# Mutating an antibody Fv against an archaeal DsrE family protein

The starting design was an antibody Fv modelled against a DsrE family protein from Archaea. All structures and outcomes here are computational predictions, presumably reasonable but not measured.

Target: MKTLTIILKSGAMMNMDGNFAVKLAESALKKGHKVNMFFYGEGITAIIDKQAPKRFPNLGTTIKELMDKGMVVAACSTCANARGIYEENVIEGCKIGSLTNDLSKYIADSDRVITLTR

Starting design: VH: QVQLVQSGAEVKKPGASVKVSCKAFGYTFTRHAIHWVRQAPGQGLEWVGWIKINKGSTNYAQKFQGRVTMTRDTSISTAYMELSRLRSDDTAVYYCARKIFSDNYLDIWGQGTMVTVSS VL: DIQMTQSPSSVSASVGDRVTIACRASESNNGPLNWYQQRPGKAPQLLIYADSTLQSGVPSRFSGSGSGTDFTLTINSLQPEDFATYYCQQFVRRRFTFGGGTKLEIK

Predicted starting complex, target first:
């Protein structure tokens, strides 16, 4: 068992990084690995609880499913608040946290770290 | 000023249902989830489930699936937990508590509601 | 699902003593670990969150430490009001899990 941290910086509708992130996370979880996902910058839009894409997979729904399978999720509080995103409109089970307290901890405990950004 | 106030003690027979209320004061009710935690006499804390107030979505501990229903009425800032098909081992104090999202802890707890199930 | 094992289940101590309470998670999950204090007949109260951060109003004699699967609550210079039951908690897989509790009794 290894630990993988995925840092998602791309917005939910910006490119395919979110779709890749959740596929990678799913595969790692199925192989018995631990997965952390940290949302930074525009990536914060992937944890909004009321996503309703018409022609794209719903990242919010997939993230909930992966969290139910043990994926740990944190998001940058500064990035979220700057975008009007608070506890009431994010997926239940996410942590709105910080680089210092959350991302650094994830990185320190991980065997591999992958950053997805544009 | 922030507080959760629960309904009063209940005595029920096996097979009945109970509905406990939890009224929120002093904060934006829709901004947080409410968790329900019970404690049998002399025992530890047991998580029952949560309700996300804004969306109304729920998640229940497996032990309670099919017997518990959590709802809310945002117009009166009140959450509810209903437990059906009661049995004697459901005798416990039932707490509601506000979940803080940033580190997923329960910062404000209601006073508790004693539910006694006896024949 | 994750299991949280607390040890000891009870401890007797005197005012002024240093007490250490352990909490072990069945798996490492990098989620925050939180501690609650419950005095007899009262609702639980948050004591420590995110492993080591004291809640507002909590005396500095309380401290939390640990990482991974092993976490510790320490009370330095025990006071009469500290005789209570202590619970650890994590929120993993969108579910709350409490430890079994540690009852701290006056000797």
């Amino acid at each position: 068992m290894k630990t993988l941290t995925i840092i998602l910086k791309s917005g939910a509708m910006m490119n395919m990084d979110g779709n890749f992130a959740v596929k990678l996370a799913e595969s790692a979880l199925k192989k018995g690995h631990k997965v952390n996902m940290f949302f930074y910058g525009e990536g914060i839009t992937a944890i909004i609880d009321k996503q309703a894409p018409k022609r794209f997979p719903n990242l919010g729904t997939t993230i909930k499913e992966l969290m139910d399978k043990g994926m740990v999720v944190a998001a940058c509080s500064t990035c979220a608040n700057a975008r009007g995103i608070y506890e009431e409109n994010v997926i239940e089970g996410c942590k709105i946290g910080s680089l210092t307290n959350d991302l650094s901890k994830y990185i320190a405990d991980s065997d591999r770290v992958i950053t997805l950004t544009r | 000023q922030v507080q959760l106030v629960q309904s009063g003690a209940e005595v029920k027979k096996p097979g009945a249902s109970v509905k406990v209320s939890c009224k929120a004061f002093g904060y934006t009710f829709t901004r947080h989830a409410i968790h329900w935690v019970r404690q049998a006499p002399g025992q530890g804390l047991e998580w029952v489930g949560w309700i996300k107030i804004n969306k109304g979505s729920t998640n229940y501990a497996q032990k309670f699936q099919g017997r518990v229903t959590m709802t809310r009425d945002t117009s009166i800032s009140t959450a509810y937990m209903e437990l059906s098909r009661l049995r004697s081992d459901d005798t416990a104090v039932y707490y509601c508590a506000r979940k803080i999202f940033s580190d997923n802890y329960l910062d404000i707890w209601g006073q508790g509601t004693m539910v006694t199930v006896s024949s | 699902d994750i299991q949280m094992t607390q040890s000891p289940s009870s401890v007797s101590a005197s005012v002024g003593d240093r007490v250490t309470i352990a909490c072990r998670a069945s798996e490492s999950n990098n989620g925050p670990l939180n501690w609650y204090q419950q005095r007899p007949g009262k609702a639980p109260q948050l004591l420590i969150y995110a492993d080591s951060t004291l809640q507002s109003g909590v005396p500095s004699r309380f401290s939390g430490s640990g990482s991974g699967t092993d976490f510790t609550l320490t009370i330095n210079s025990l006071q009469p009001e500290d005789f209570a039951t202590y619970y650890c908690q994590q929120f993993v897989r969108r579910r709350f899990t409490f430890g079994g509790g540690t009852k701290l009794e006056i000797k």

Numbering runs sequentially along each chain, without an antibody scheme. The heavy chain sat mainly over an acidic target loop containing E87, E88 and E92. The light chain reached the target's helical K64, M67 and D68, and K34 on a strand. Each candidate was made from, and compared with, the best design so far, called the template.

## Heavy-chain R31Y+S102H

Heavy-chain R31, in CDR-H1, rested against target E88, while S102, in CDR-H3, grazed target E87, K95 and I96. From what the model said, R31Y+S102H likely diminished binding greatly. No reliable pose emerged, and the loss could not be assigned to either mutation alone.

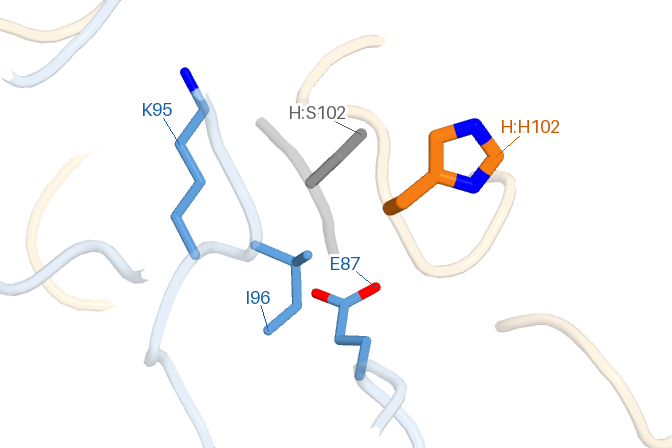
Heavy-chain S102H, with the old side chain gray, the new one orange, and target E87, K95 and I96 blue. These views use one predicted model apiece and draw its polar contacts as dashes; the text counts only contacts that most of the models share.

## Heavy-chain A33N

Heavy-chain A33, in CDR-H1, only brushed target E92. What A33N did, basically, was reduce predicted binding. The asparagine could not be placed with confidence, but it may have been too large for the space beside E92.

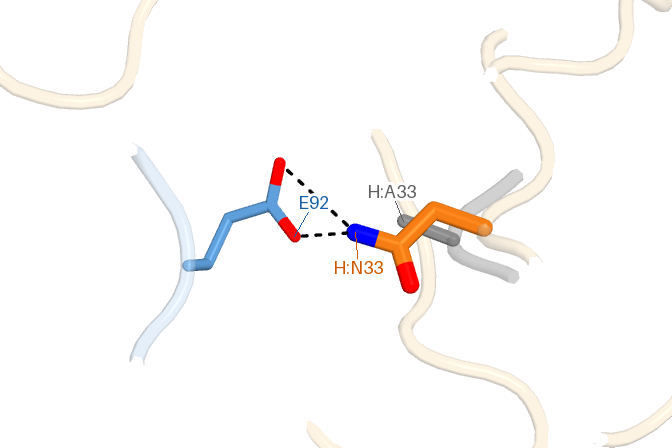
Heavy-chain A33N with target E92.

## Light-chain G31R

Light-chain G31, in CDR-L1, made faint contact with target V72. Probably, G31R left the Fv binding far less tightly, going by the prediction. The pose was uncertain. Arginine adds bulk and charge while restricting the backbone, any of which could have disturbed this loop.

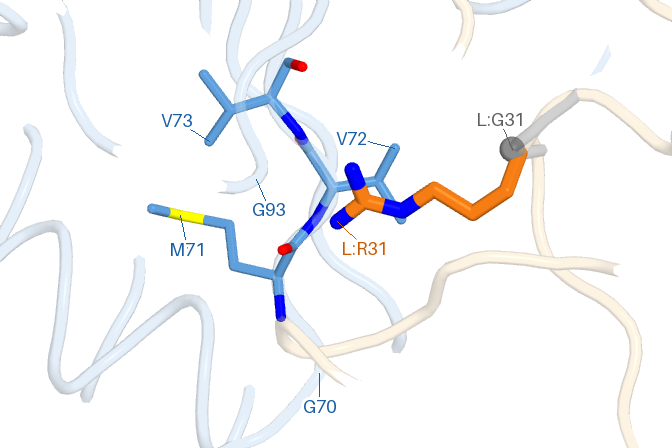
Light-chain G31R overlaid on the template's pose, with target G70, M71, V72, V73 and G93.

## Heavy-chain S102L

This candidate changed only heavy-chain S102, the serine skimming target E87, K95 and I96. The S102L variant was a worse predicted binder than the template. It gave no dependable pose. Leucine and the earlier histidine are both larger than serine, so room may have been limited.

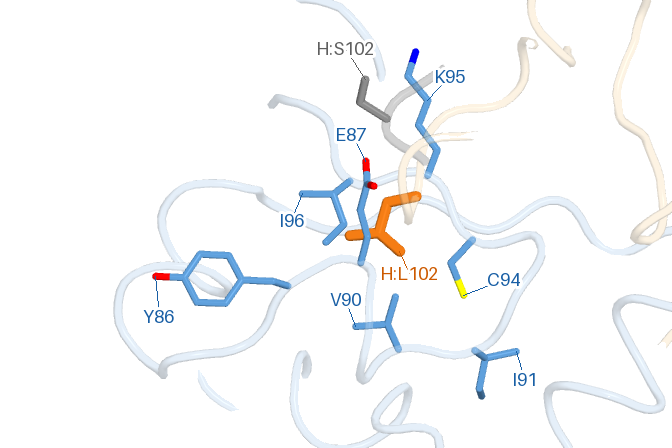
Heavy-chain S102L on the template's pose, with target residues including E87, K95 and I96.

## Light-chain N29I

Light-chain N29, in CDR-L1, just reached target K34. According to the model, N29I likely diminished binding. Its new contacts were unresolved, though a branched, nonpolar side chain may have suited the loop's shape or the nearby lysine less well.

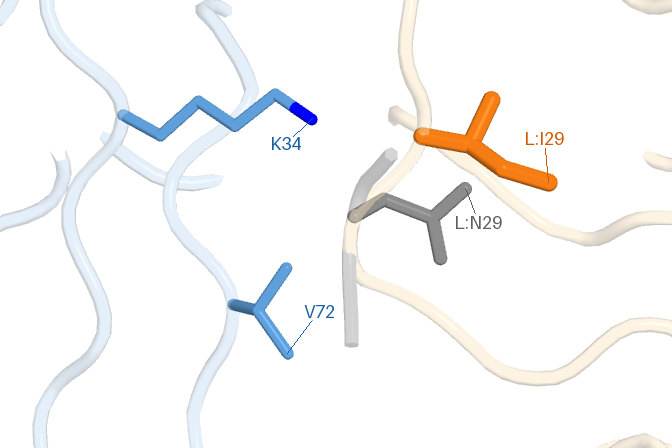
Light-chain N29I with target K34 and V72.

## Light-chain F91H

Light-chain F91, in CDR-L3, lay against target G93. What F91H did was sharply reduce computed binding. The model settled on no clear arrangement. Glycine leaves its backbone exposed for a flat ring to cover, and the smaller, more polar histidine presumably covered it poorly.

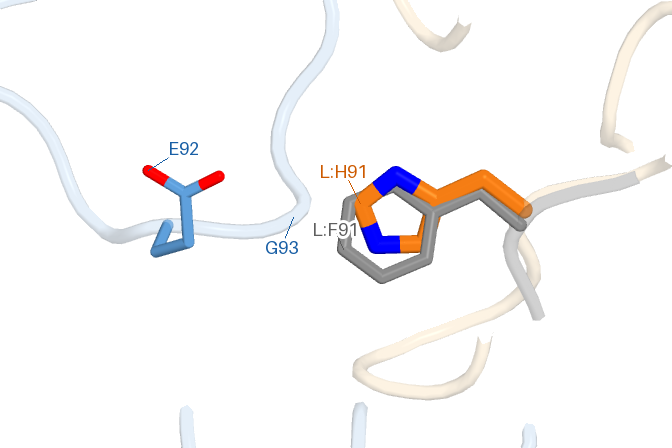
Light-chain F91H on the template's pose, with target E92 and G93.

## Light-chain N30E

Light-chain N30, in CDR-L1, leaned on target Y106. N30E probably left the modelled Fv holding the target much less tightly. Without a trustworthy pose, either glutamate's extra length or its charge remained a plausible cause.

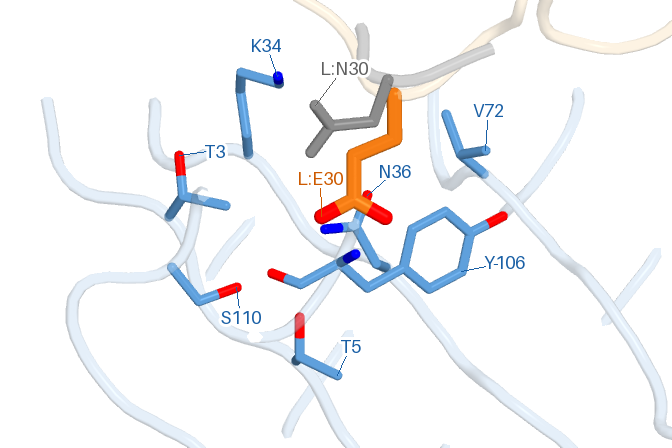
Light-chain N30E on the template's pose, with target residues including K34, N36 and Y106.

## Light-chain R94D

Light-chain R94, in CDR-L3, lay along target K64 and M67, formed a salt bridge with D68 and hydrogen-bonded to the E92 backbone. Against this target, the R94D variant was computed to be a worse binder than the template. Its placement was unclear, but short, negative aspartate would be unlikely to preserve those interactions and might repel D68.

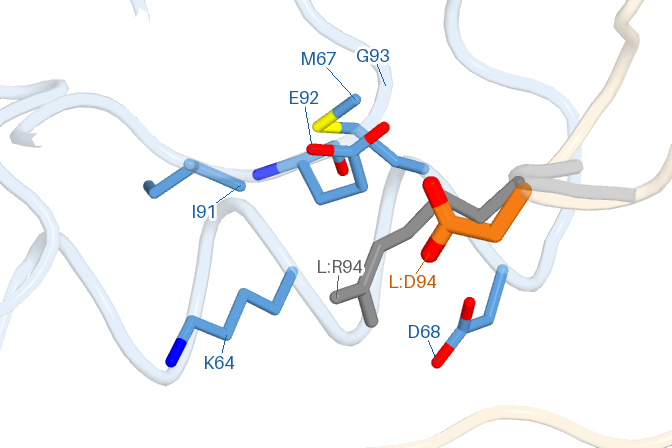
Light-chain R94D on the template's pose, with target residues including K64, M67, D68 and E92.

## Heavy-chain R31D

Heavy-chain R31, which contacted target E88, was now mutated alone. From what the model said, R31D likely weakened binding severely. No firm pose resulted. Both this candidate and the one carrying tyrosine removed a positive charge beside the acidic loop, suggesting that the charge mattered.

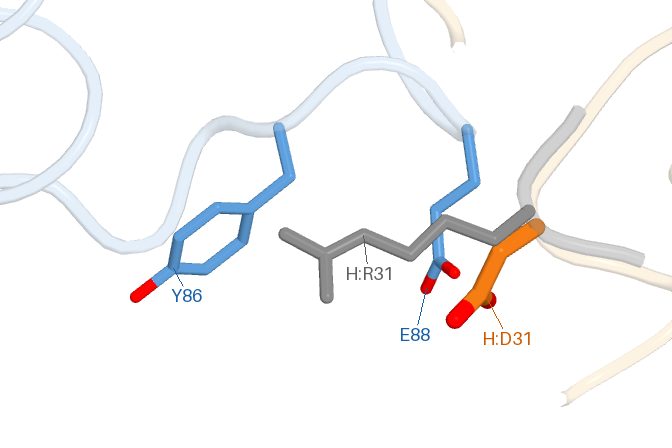
Heavy-chain R31D on the template's pose, with target Y86 and E88.

## Heavy-chain K55D

Heavy-chain K55, in CDR-H2, formed a salt bridge with target D49 but also sat near the positive target K64. Basically, K55D cut predicted binding by a wide margin. The geometry was unreliable, but aspartate plausibly turned attraction to D49 into repulsion. The starting design remained the template.

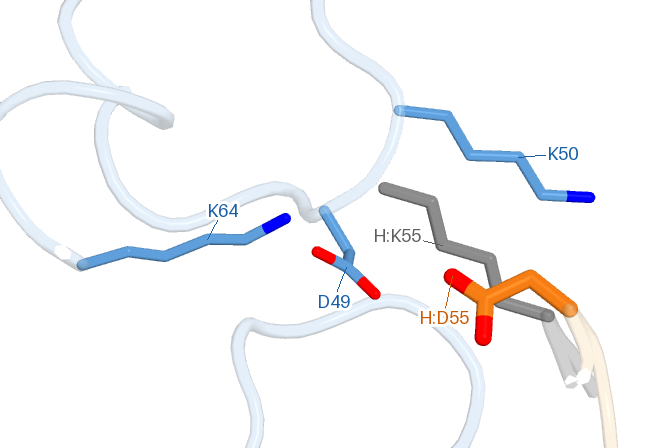
Heavy-chain K55D on the template's pose, with target D49, K50 and K64.

## Heavy-chain F101Q

Heavy-chain F101, in CDR-H3, nestled among target E87, V90, C94, K95 and I96, with its backbone hydrogen-bonded to E87. Probably, F101Q left the Fv binding more tightly, as modelled, and this candidate became the template.

Glutamine kept both interactions with E87 and traded the other packing for hydrogen bonds to the backbone of target I91 and C94. Satisfying those polar backbone groups was apparently worth more than covering them with a ring.

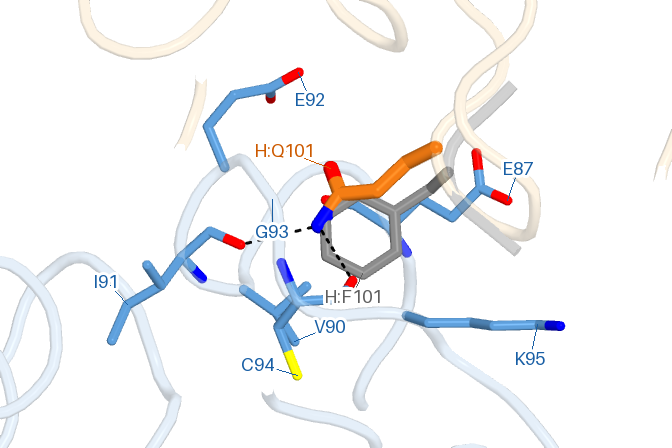
Heavy-chain F101Q with target residues including E87, I91 and C94.

## Heavy-chain W50A

Heavy-chain W50, in CDR-H2, pressed against target E92. The W50A variant was predicted to be a far worse binder than the template. It lacked a convincing pose. Losing the broad ring probably left a gap beside E92, the salt-bridge partner of heavy-chain K52 and K99.

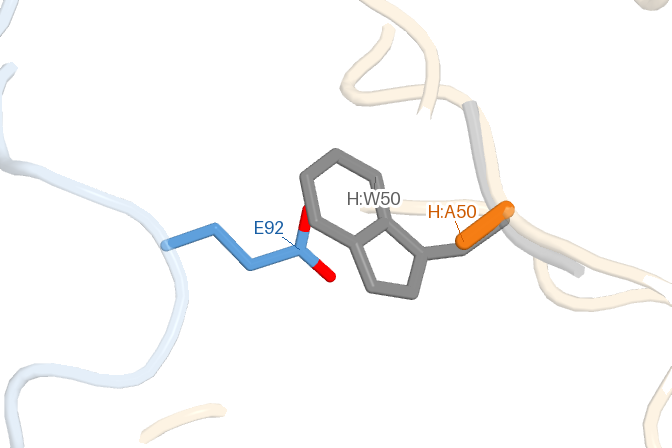
Heavy-chain W50A with target E92.

## Heavy-chain S57D

Heavy-chain S57, in CDR-H2, had no consistent contact with the target. By the model's account, S57D likely enhanced binding, and it joined F101Q in the template.

The contacts did not explain the gain. The aspartate sat near the similarly charged target D49, and a salt bridge between light-chain D51 and target K105 disappeared.

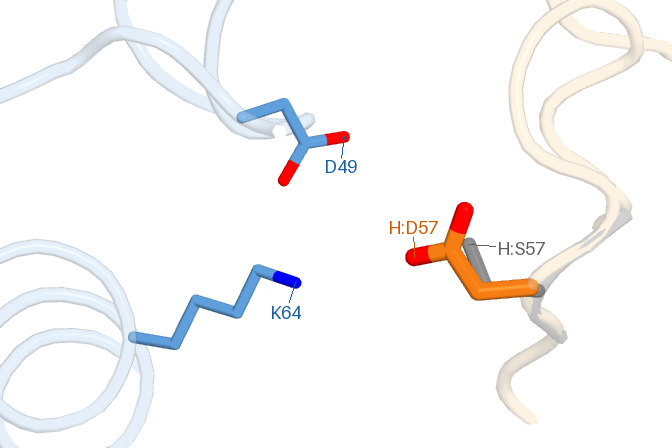
Heavy-chain S57D with target D49 and K64.

## Light-chain R94G

Light-chain R94 still engaged target K64, M67, D68 and the E92 backbone. What R94G did was greatly reduce expected binding. No pose could be trusted, but glycine has no side chain to make those contacts. Together with R94D, this suggested a need for arginine's reach and positive charge.

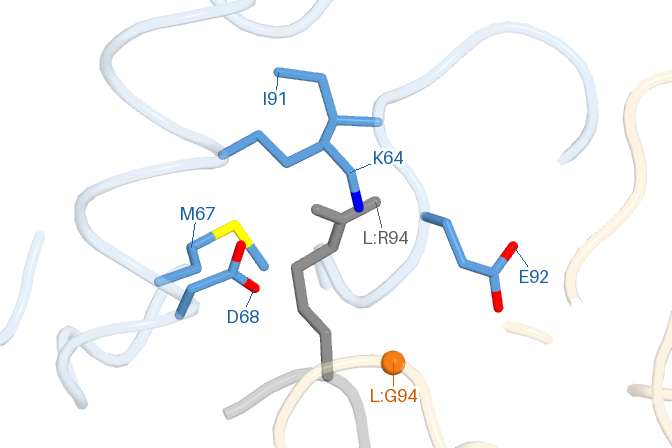
Light-chain R94G with target K64, M67, D68, I91 and E92.

## Heavy-chain K55S+Q101N

In the current template, heavy-chain K55 touched target D49 and K50, made a salt bridge with D49 and a hydrogen bond to its backbone, and remained near K64. Heavy-chain Q101 contacted target E87, E92 and C94 and bonded to the I91 and C94 backbone. In the prediction, K55S+Q101N probably left the Fv binding more tightly, so both mutations were carried forward.

The serine hydrogen-bonded to target D49 and rested on K50, while the asparagine kept only the packing against E87. Heavy-chain K52 gained contact with target E88. Heavy-chain D103 lost its salt bridge to target K95, and light-chain N30 lost a hydrogen bond to target N36. Serine may have relieved repulsion from K64 while still engaging D49, but neither mutation was tested alone.

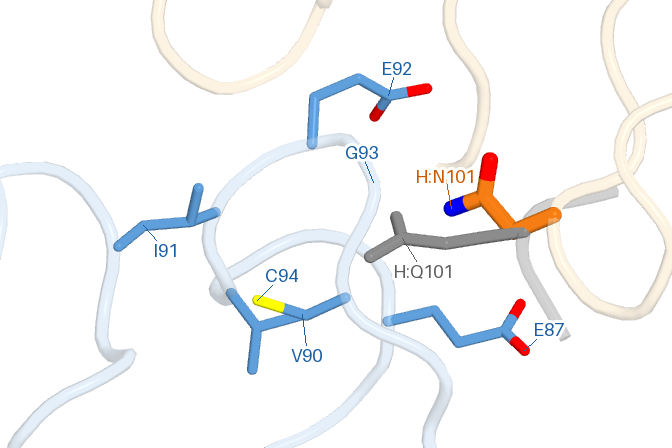
Heavy-chain Q101N with target residues including E87, I91, E92 and C94.

## Heavy-chain W50N

Heavy-chain W50 still lay against target E92. The W50N variant was a worse modelled binder than the template, and was not kept.

Asparagine scarcely reached E92. Heavy-chain H32 and H35 gained hydrogen bonds to target E87 and E92, respectively, and heavy-chain K99 gained packing against E92, but light-chain R94 lost its bond to that residue's backbone. These gains apparently could not replace the large ring, which alanine had also lacked.

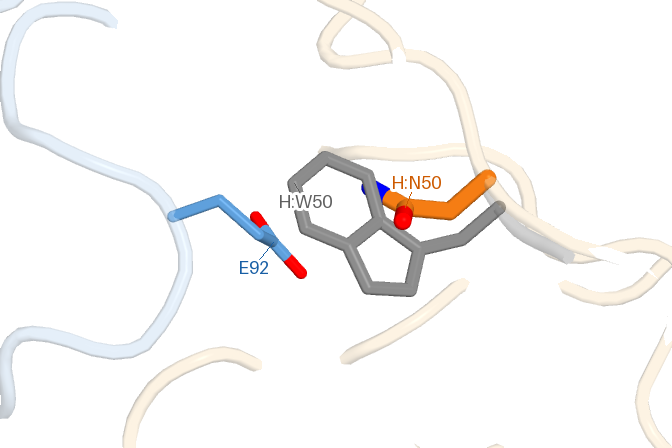
Heavy-chain W50N with target E92.

## Heavy-chain K55S+S57D+F101N

The best design overall carried these three mutations and was predicted to bind far better than the start. Its interface was modelled confidently and included a salt bridge between heavy-chain D57 and target K64.

Final design: VH: QVQLVQSGAEVKKPGASVKVSCKAFGYTFTRHAIHWVRQAPGQGLEWVGWIKINSGDTNYAQKFQGRVTMTRDTSISTAYMELSRLRSDDTAVYYCARKINSDNYLDIWGQGTMVTVSS VL: DIQMTQSPSSVSASVGDRVTIACRASESNNGPLNWYQQRPGKAPQLLIYADSTLQSGVPSRFSGSGSGTDFTLTINSLQPEDFATYYCQQFVRRRFTFGGGTKLEIK

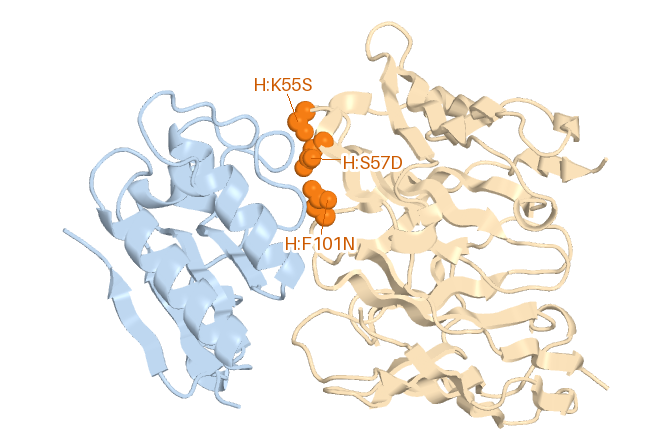
The whole final complex, with the target pale blue, the binder pale orange and the side chains that differ from the start as orange spheres.

## What this target wants from a binder

The predictions favored surrounding the target's acidic loop with positive charge and broad rings: heavy-chain K52, K99 and W50 at target E92, heavy-chain R31 at E88, and light-chain F91 over G93. On the target helix, they favored long, positive light-chain R94 reaching D68.

Where target D49 and K64 presented opposite charges, the preferred combination was a small, neutral serine at heavy-chain 55 and aspartate at 57. Heavy-chain 101 suited a polar amide, with glutamine supported on its own and asparagine only alongside K55S.

The predictions argued against acidic residues at heavy-chain 31 and 55 or light-chain 30 and 94, and against shrinking heavy-chain W50 or light-chain F91 and R94. They also favored keeping heavy-chain A33 and S102 and light-chain G31 small, and light-chain N29 polar. Faint contact with the target did not mean a position was free to change.